Student: The target is the expansin-like EG45 domain-containing protein from Cuscuta.

Target sequence: MAFARCIIFFMSFLFNFCSSHNANATLNGFSPAIATWYGPPDGHGTDTGACGYGNVSLPPYNSMVSAGNQALYKSGKGCGECYKVKCTENPICSRKSIKVYITDECPGACNNEPVWFDMGGRAFGYMGKPGQADAMRNLGRVKIWYKSVSC

Starting minibinder sequence: DEVRYIQKFKAKDRYFGIWYYENGDVRVFEYKNFDDMMSSEPKPSRELSKEEAEKALKEGGMIK

The two are predicted to dock like this:
């Protein structure tokens, strides 16, 4: 239920100002999310992802893949959708976006955040500066910015 | 039973995995070190008790 703005004033009364606050942290069309990674370090997560695409090291995916929580997987309707993702806060982050396909569902704990990308290890490593892929993966969990894009 | 999904996480200087099984079981394991967690073949050192898992999950930001 949306709480309407309350304005109470008059003569000898104090007013209480309340408003519903919608903290939308969109920046250049990017929104915040959590990123982690799964599967082999320089891999593509799994060959048995919930989207049914099999070996996603092959074109068009080329290991640039991610599992998504329910906000991304959408009970399968999100399969194959593309996102630009980047991390910017850690010095290891390249601050350049990369593109990933949603190819799997990240169950359970991934739904404890509004949006969660559990990326293939290669894709996650690519968020780091050149030569920093292993250090990037060792961070394990980073805040990212993401945006829906055409594949 | 077959493993459906492994979600890796770090809490402080310790390394863990949430193992989701096809039969619906969920088990939490600890890895010996970063290299074992980063291995292409998962090699957890031990399974956590329910209480240990809850603590690790909270410290790792996986649950509240």

Tutor: Every structure and binding outcome here is a prediction, with no affinity measurement behind it.

Student: What happens with the binder replacements F34Y and I63L?

Tutor: Computed binding goes up sharply, and this design becomes the current lead. In the binder's first helix, Y34 rests against target N138 as F34 did, while adding a hydroxyl that could suit this polar neighbor. Loop residue 63 only grazes target N112 with either side chain. The contacts change too little to show which replacement matters.

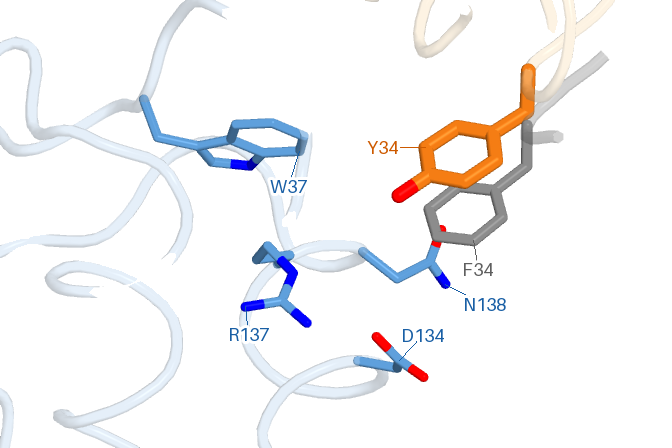
F34Y near target W37, R137 and N138, with the old side chain gray, the new one orange and target residues blue. In every panel, a dashed line is a polar contact in that particular model; the text follows the consensus of the predictions, so the two can differ.

Student: What about Y5F with L63F?

Tutor: That gives a large predicted loss, so neither is kept. Y5, on the binder's first strand, lies against target Y38, A67, C106 and P107 and hydrogen-bonds to D118. Phenylalanine cannot make that bond, but the model finds no reliable bound arrangement, and the extra bulk at 63 could also be responsible.

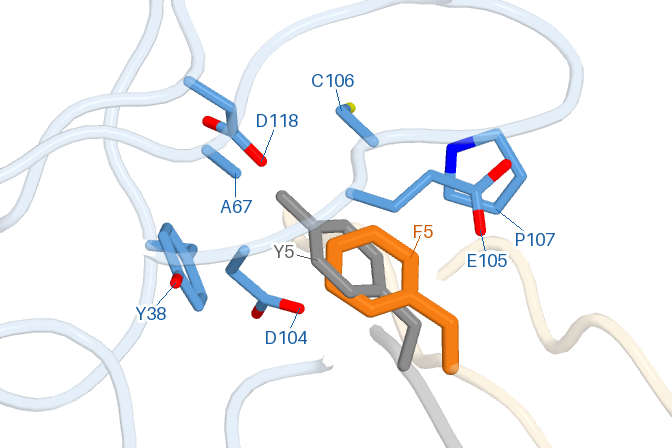
Y5F with target Y38, A67, C106, P107 and D118.

Student: And M38K, in the binder's first helix?

Tutor: Predicted binding is improved, making this the current lead. Both methionine and lysine lie against target W37 and P41. Lysine's carbon chain can cover those rings while its charged tip reaches water, though the unchanged contacts don't explain the gain.

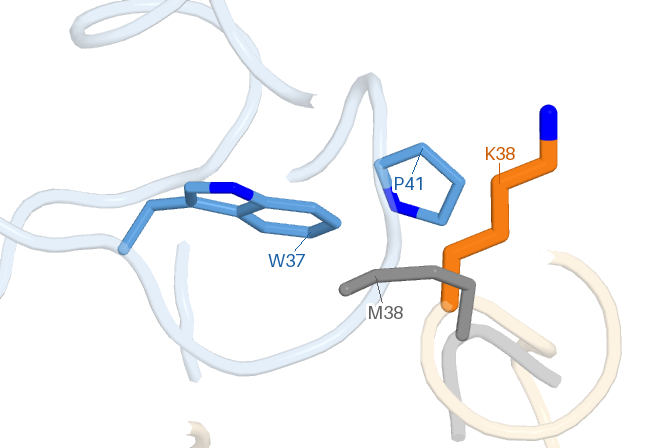
M38K beside target W37 and P41.

Student: Suppose K38M is combined with L63N?

Tutor: Computed binding goes down steeply, and the lead stays. No dependable complex emerges. Methionine at 38 was already compatible with the earlier lead, which points toward asparagine at 63, although leucine's faint contact with target N112 offers little explanation.

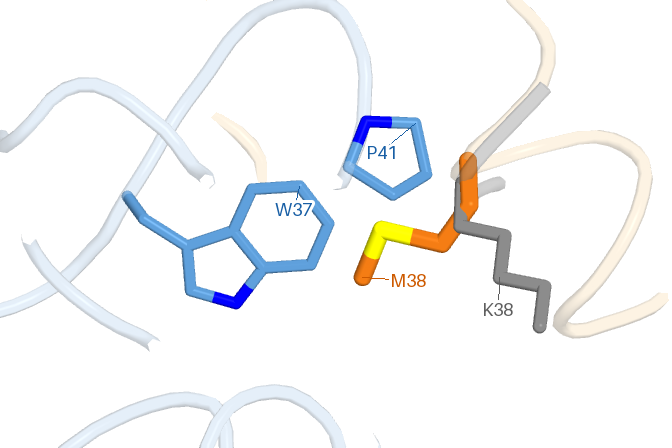
K38M beside target W37 and P41.

Student: How do I18F and G61M fare?

Tutor: Predicted binding is greatly reduced, so both are dropped. Binder I18, on the second strand, just brushes target A109, while the backbone of loop residue G61 hydrogen-bonds to target R141. Larger side chains might crowd either spot or reshape the loop, but the variant's placement is too uncertain to tell.

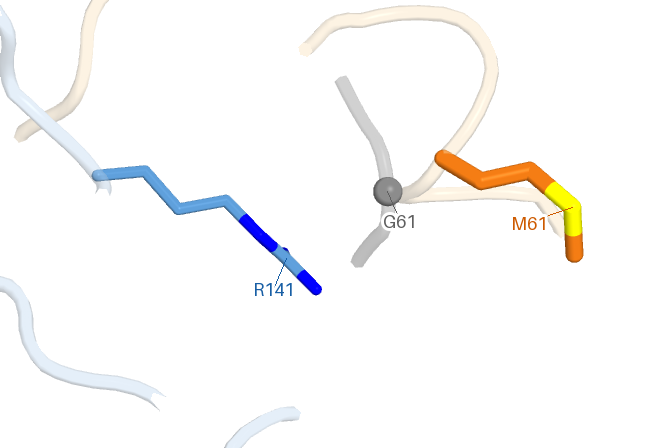
G61M near target R141, with the variant laid onto the earlier design's pose.

Student: What comes of R4P and K38Y?

Tutor: A large predicted loss leaves the lead as it is. Binder R4 forms a salt bridge with target E105, whereas proline makes no lasting contact and, lacking a backbone NH, generally suits strands poorly. At binder position 38, tyrosine still meets target W37 but loses P41. Either change could contribute.

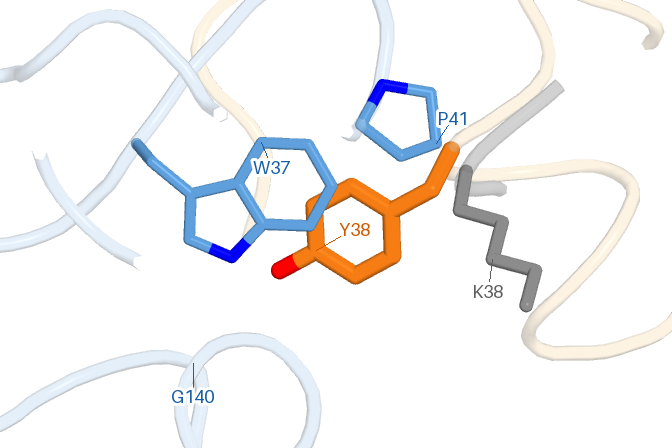
K38Y with target W37, P41 and G140.

Student: And K8L together with G60Y?

Tutor: Computed binding goes down a long way, with no credible docking, and neither is retained. K8, on the binder's first strand, lies along target W37 and Y38 and hydrogen-bonds to the G39 backbone. Leucine's side chain cannot donate such a bond. Tyrosine also adds bulk where G60, in the binder's second helix, skims target R141, so the cause stays open.

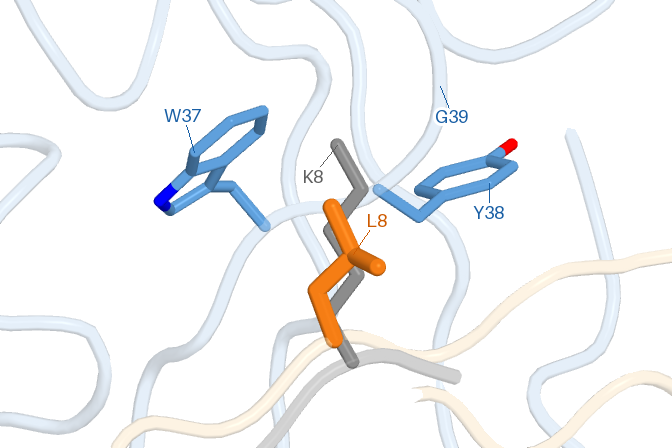
K8L with target W37, Y38 and G39.

Student: What does R4F with K8R do?

Tutor: Predicted binding is essentially unchanged, and the lead stands. Binder F4 gives up the salt bridge to target E105 and only grazes P107. Binder R8 keeps the W37 contact and the bond to the G39 backbone, but loses target Y38. The salt bridge thus seems dispensable, unless arginine at 8 compensates for it.

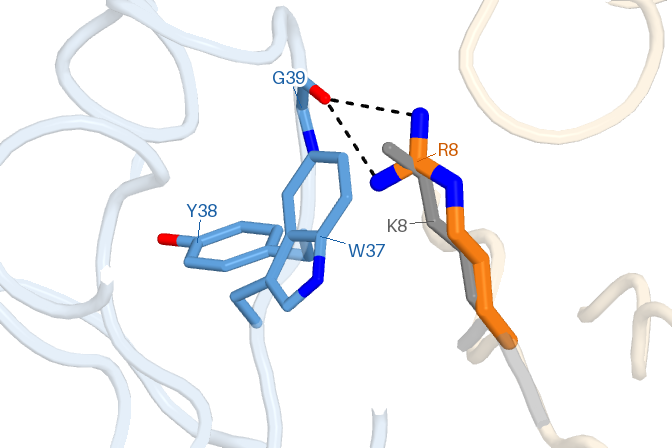
K8R with target W37, Y38 and G39.

Student: How about K10Y with K38M?

Tutor: Predicted binding is reduced, so the lead holds. K10, on the binder's first strand, hydrogen-bonds to the backbone of target N138, and tyrosine trades that for contact with target G140. Binder M38 still touches W37 and P41, but it undoes an earlier gain, so the lost bond need not be the cause.

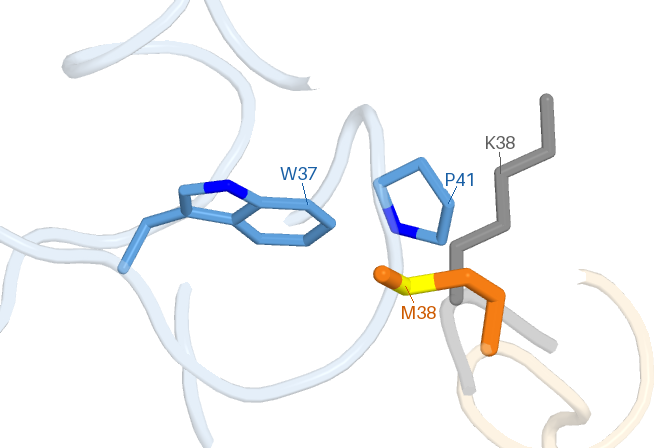
K38M beside target W37 and P41.

Student: What if the design carries Y5R and Y34R?

Tutor: The predicted loss is large, and both tyrosines stay. In the current lead, binder Y34 rests on target N138 and hydrogen-bonds to its backbone, while Y5 fits the patch around target P107. Flexible, charged arginines may fit these surfaces less well than rings, but no trustworthy complex is available to separate their effects.

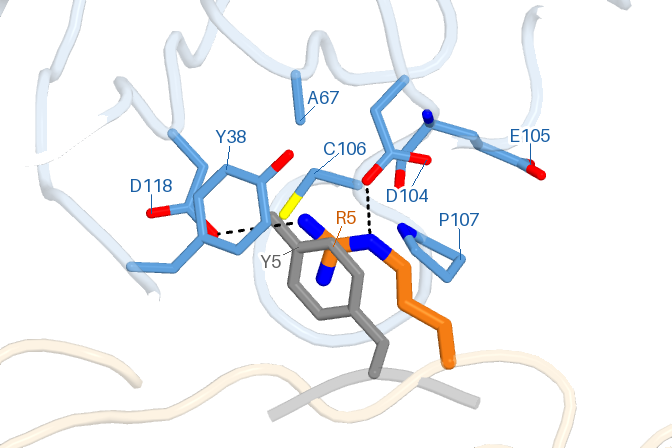
Y5R with target Y38, C106, P107 and D118.

Student: And Y15T, on the binder's second strand?

Tutor: Computed binding goes down, so Y15 is kept. Neither residue makes persistent contact with the target, so the interface doesn't explain this. The larger ring may help support the binder's own fold.

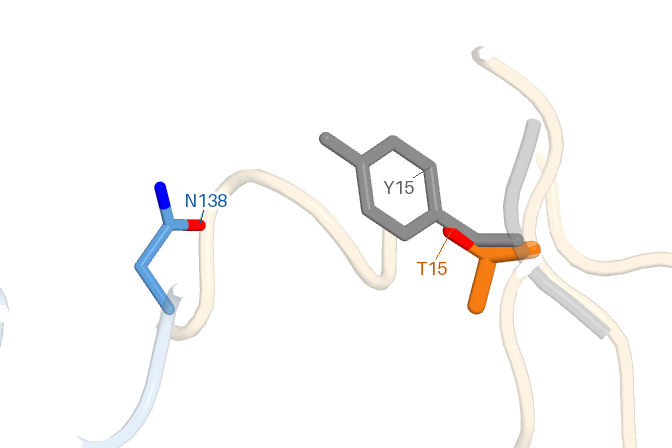
Y15T, with target N138 shown.

Student: What follows from K10R and L63Q?

Tutor: Predicted binding is strongly reduced, and the pair is set aside. Arginine keeps the charge of binder K10, but its broader tip may not reproduce the bond to target N138. Glutamine makes position 63, near target N112, polar. With the binding geometry unresolved, neither can be singled out.

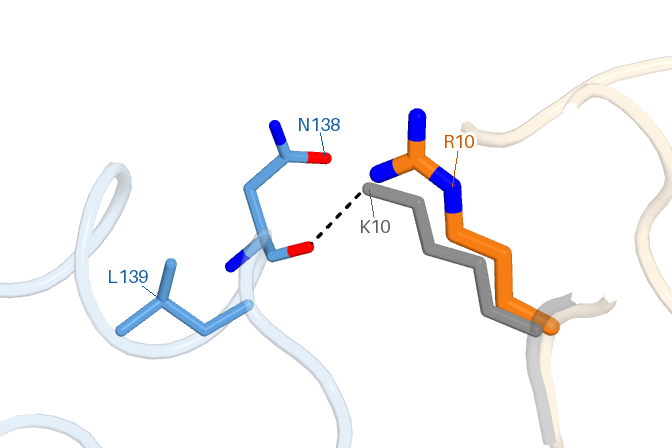
K10R near target N138 and L139.

Student: What about S40Y, in a binder loop?

Tutor: Computed binding stays about level, and the replacement isn't adopted. Serine touches target P40, and tyrosine extends that contact to G39. Elsewhere, binder R4 picks up target P107. Covering more surface brings no evident predicted benefit here.

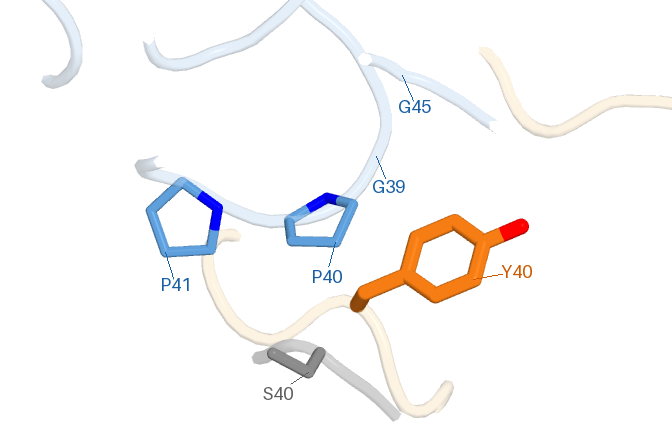
S40Y with target G39, P40 and P41.

Student: How does Y5R do by itself?

Tutor: It brings a large predicted loss, so Y5 remains. Arginine forms salt bridges with target D104 and D118 and keeps Y38 and C106, but loses A67 and P107. The interface also shifts. Binder I6 gains a backbone bond with target G39, and binder Q7 engages T36 and D118. Meanwhile, binder K10 loses its bond to N138, and binder Y20, on the second strand, loses its contact with G108 and its bond to the A109 backbone. Pairing charges apparently cannot make up for the ring's fit.

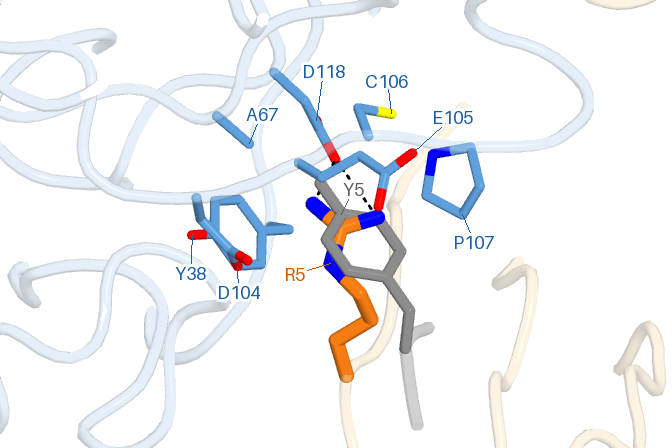
Y5R with target Y38, D104, C106, P107 and D118.

Student: And Q7D with S40A?

Tutor: Computed binding goes down markedly, no convincing complex forms, and the lead is retained. Q7, on the binder's first strand, lightly touches target C106, P107, A109, C110, W116 and D118. Aspartate would put a negative charge by that largely nonpolar patch and by D118, which is plausibly unfavorable. Alanine also alters the binder residue touching target P40, so that remains an inference.

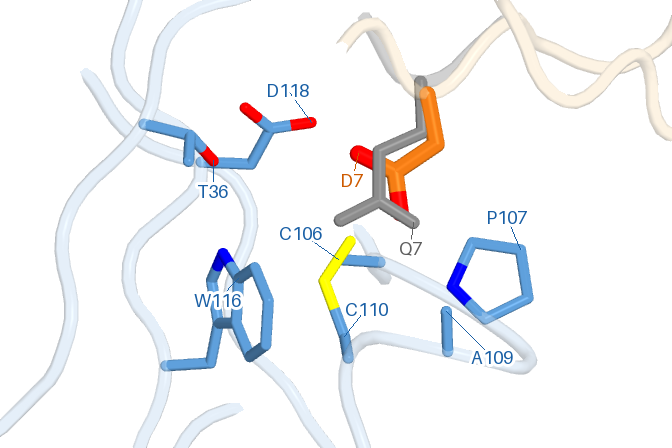
Q7D near target P107, W116 and D118, with the variant laid onto the earlier design's pose.

Student: What happens with Y15I and M62R?

Tutor: Predicted binding is much reduced, and neither carries forward. Binder loop residue M62 nestles against target A109 and W116, with its backbone hydrogen-bonded to N112. A charged arginine may suit that greasy surface poorly. However, the variant cannot be placed reliably, and it also removes Y15, whose replacement by threonine was already costly.

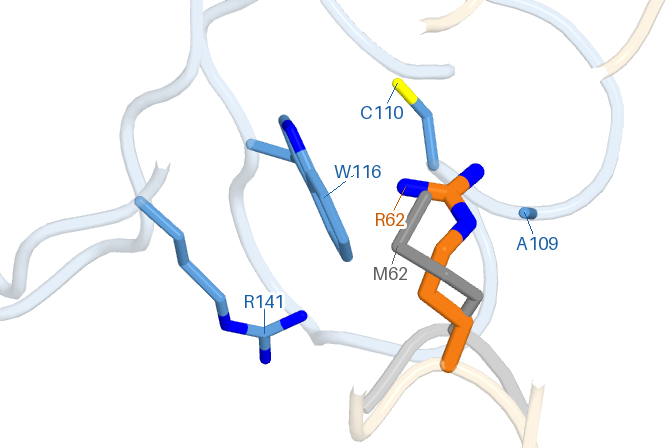
M62R near target A109, C110 and W116, with the variant laid onto the earlier design's pose.

Student: How about K38I with L63G?

Tutor: There is a predicted gain, and this design becomes the current lead. Binder I38 keeps the contacts with target W37 and P41, offering those rings a compact nonpolar surface. G63 skims target N112 as leucine did, and may give the binder's tail more freedom. The contacts don't reveal which replacement helps.

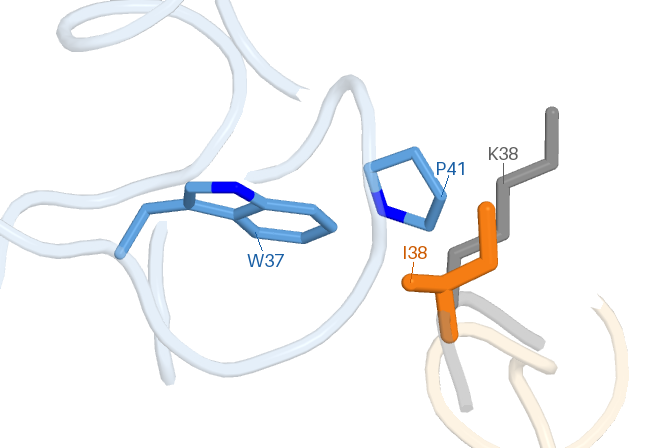
K38I beside target W37 and P41.

Student: And Y5Q?

Tutor: Computed binding goes down heavily, so tyrosine stays. Glutamine still touches target Y38 and hydrogen-bonds to the E105 backbone, but loses A67, C106, P107 and the bond to D118. As with arginine, a new polar contact seems a poor substitute for the ring and its hydroxyl.

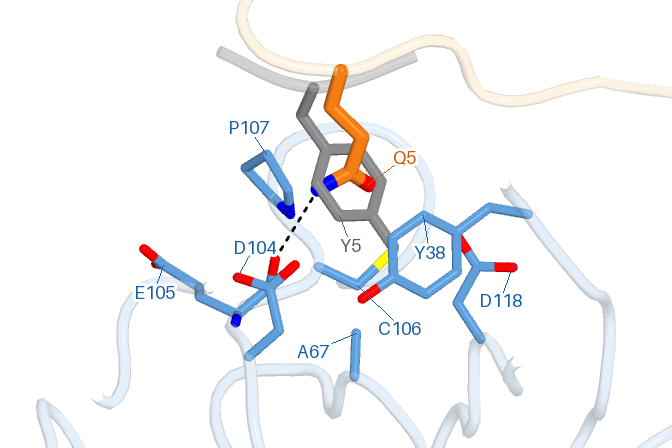
Y5Q with target Y38, E105, C106, P107 and D118.

Student: Which design is best overall, and what does this target want?

Tutor: The best carries F34Y, M38I and I63G relative to the start, with a large predicted gain and a confidently modelled interface.

Its sequence is: DEVRYIQKFKAKDRYFGIWYYENGDVRVFEYKNYDDMISSEPKPSRELSKEEAEKALKEGGMGK

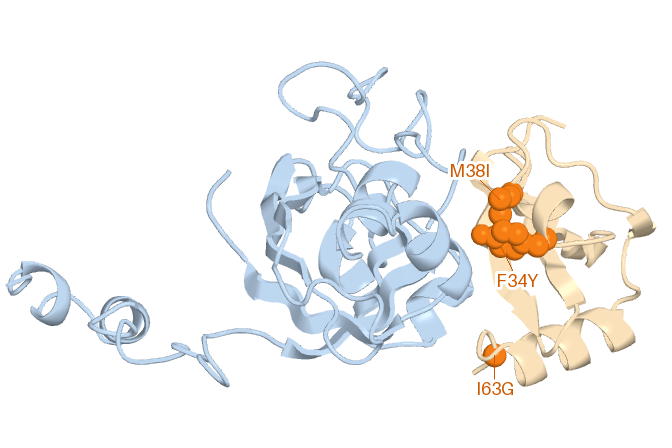
The whole final complex, with the target pale blue, the binder pale orange and side chains that differ from the start as orange spheres.

Tutor: The predictions most clearly favor tyrosine at binder position 5, covering target Y38, A67, C106 and P107 and bonding to D118. They also favor tyrosine at 34 against target N138, and isoleucine or lysine at 38 against W37 and P41. Glycine or leucine is accommodated at 63, although the preferences for Y34, I38 and G63 come from paired replacements.

The modelled interface also rests on a long hydrogen-bond donor at binder position 8 for target G39, binder Y20 against P107, G108 and A109, the G61 backbone at target R141, and nonpolar M62 against A109 and W116. Binder Y20 is never varied, and the salt bridge from binder R4 appears less essential.

The predictions argue against arginine or glutamine at 5 and against replacing Y15, despite its lack of steady target contact. More tentatively, they disfavor proline at 4, aspartate at 7, bulk at 60 or 61, arginine at 62, and asparagine, glutamine or phenylalanine at 63.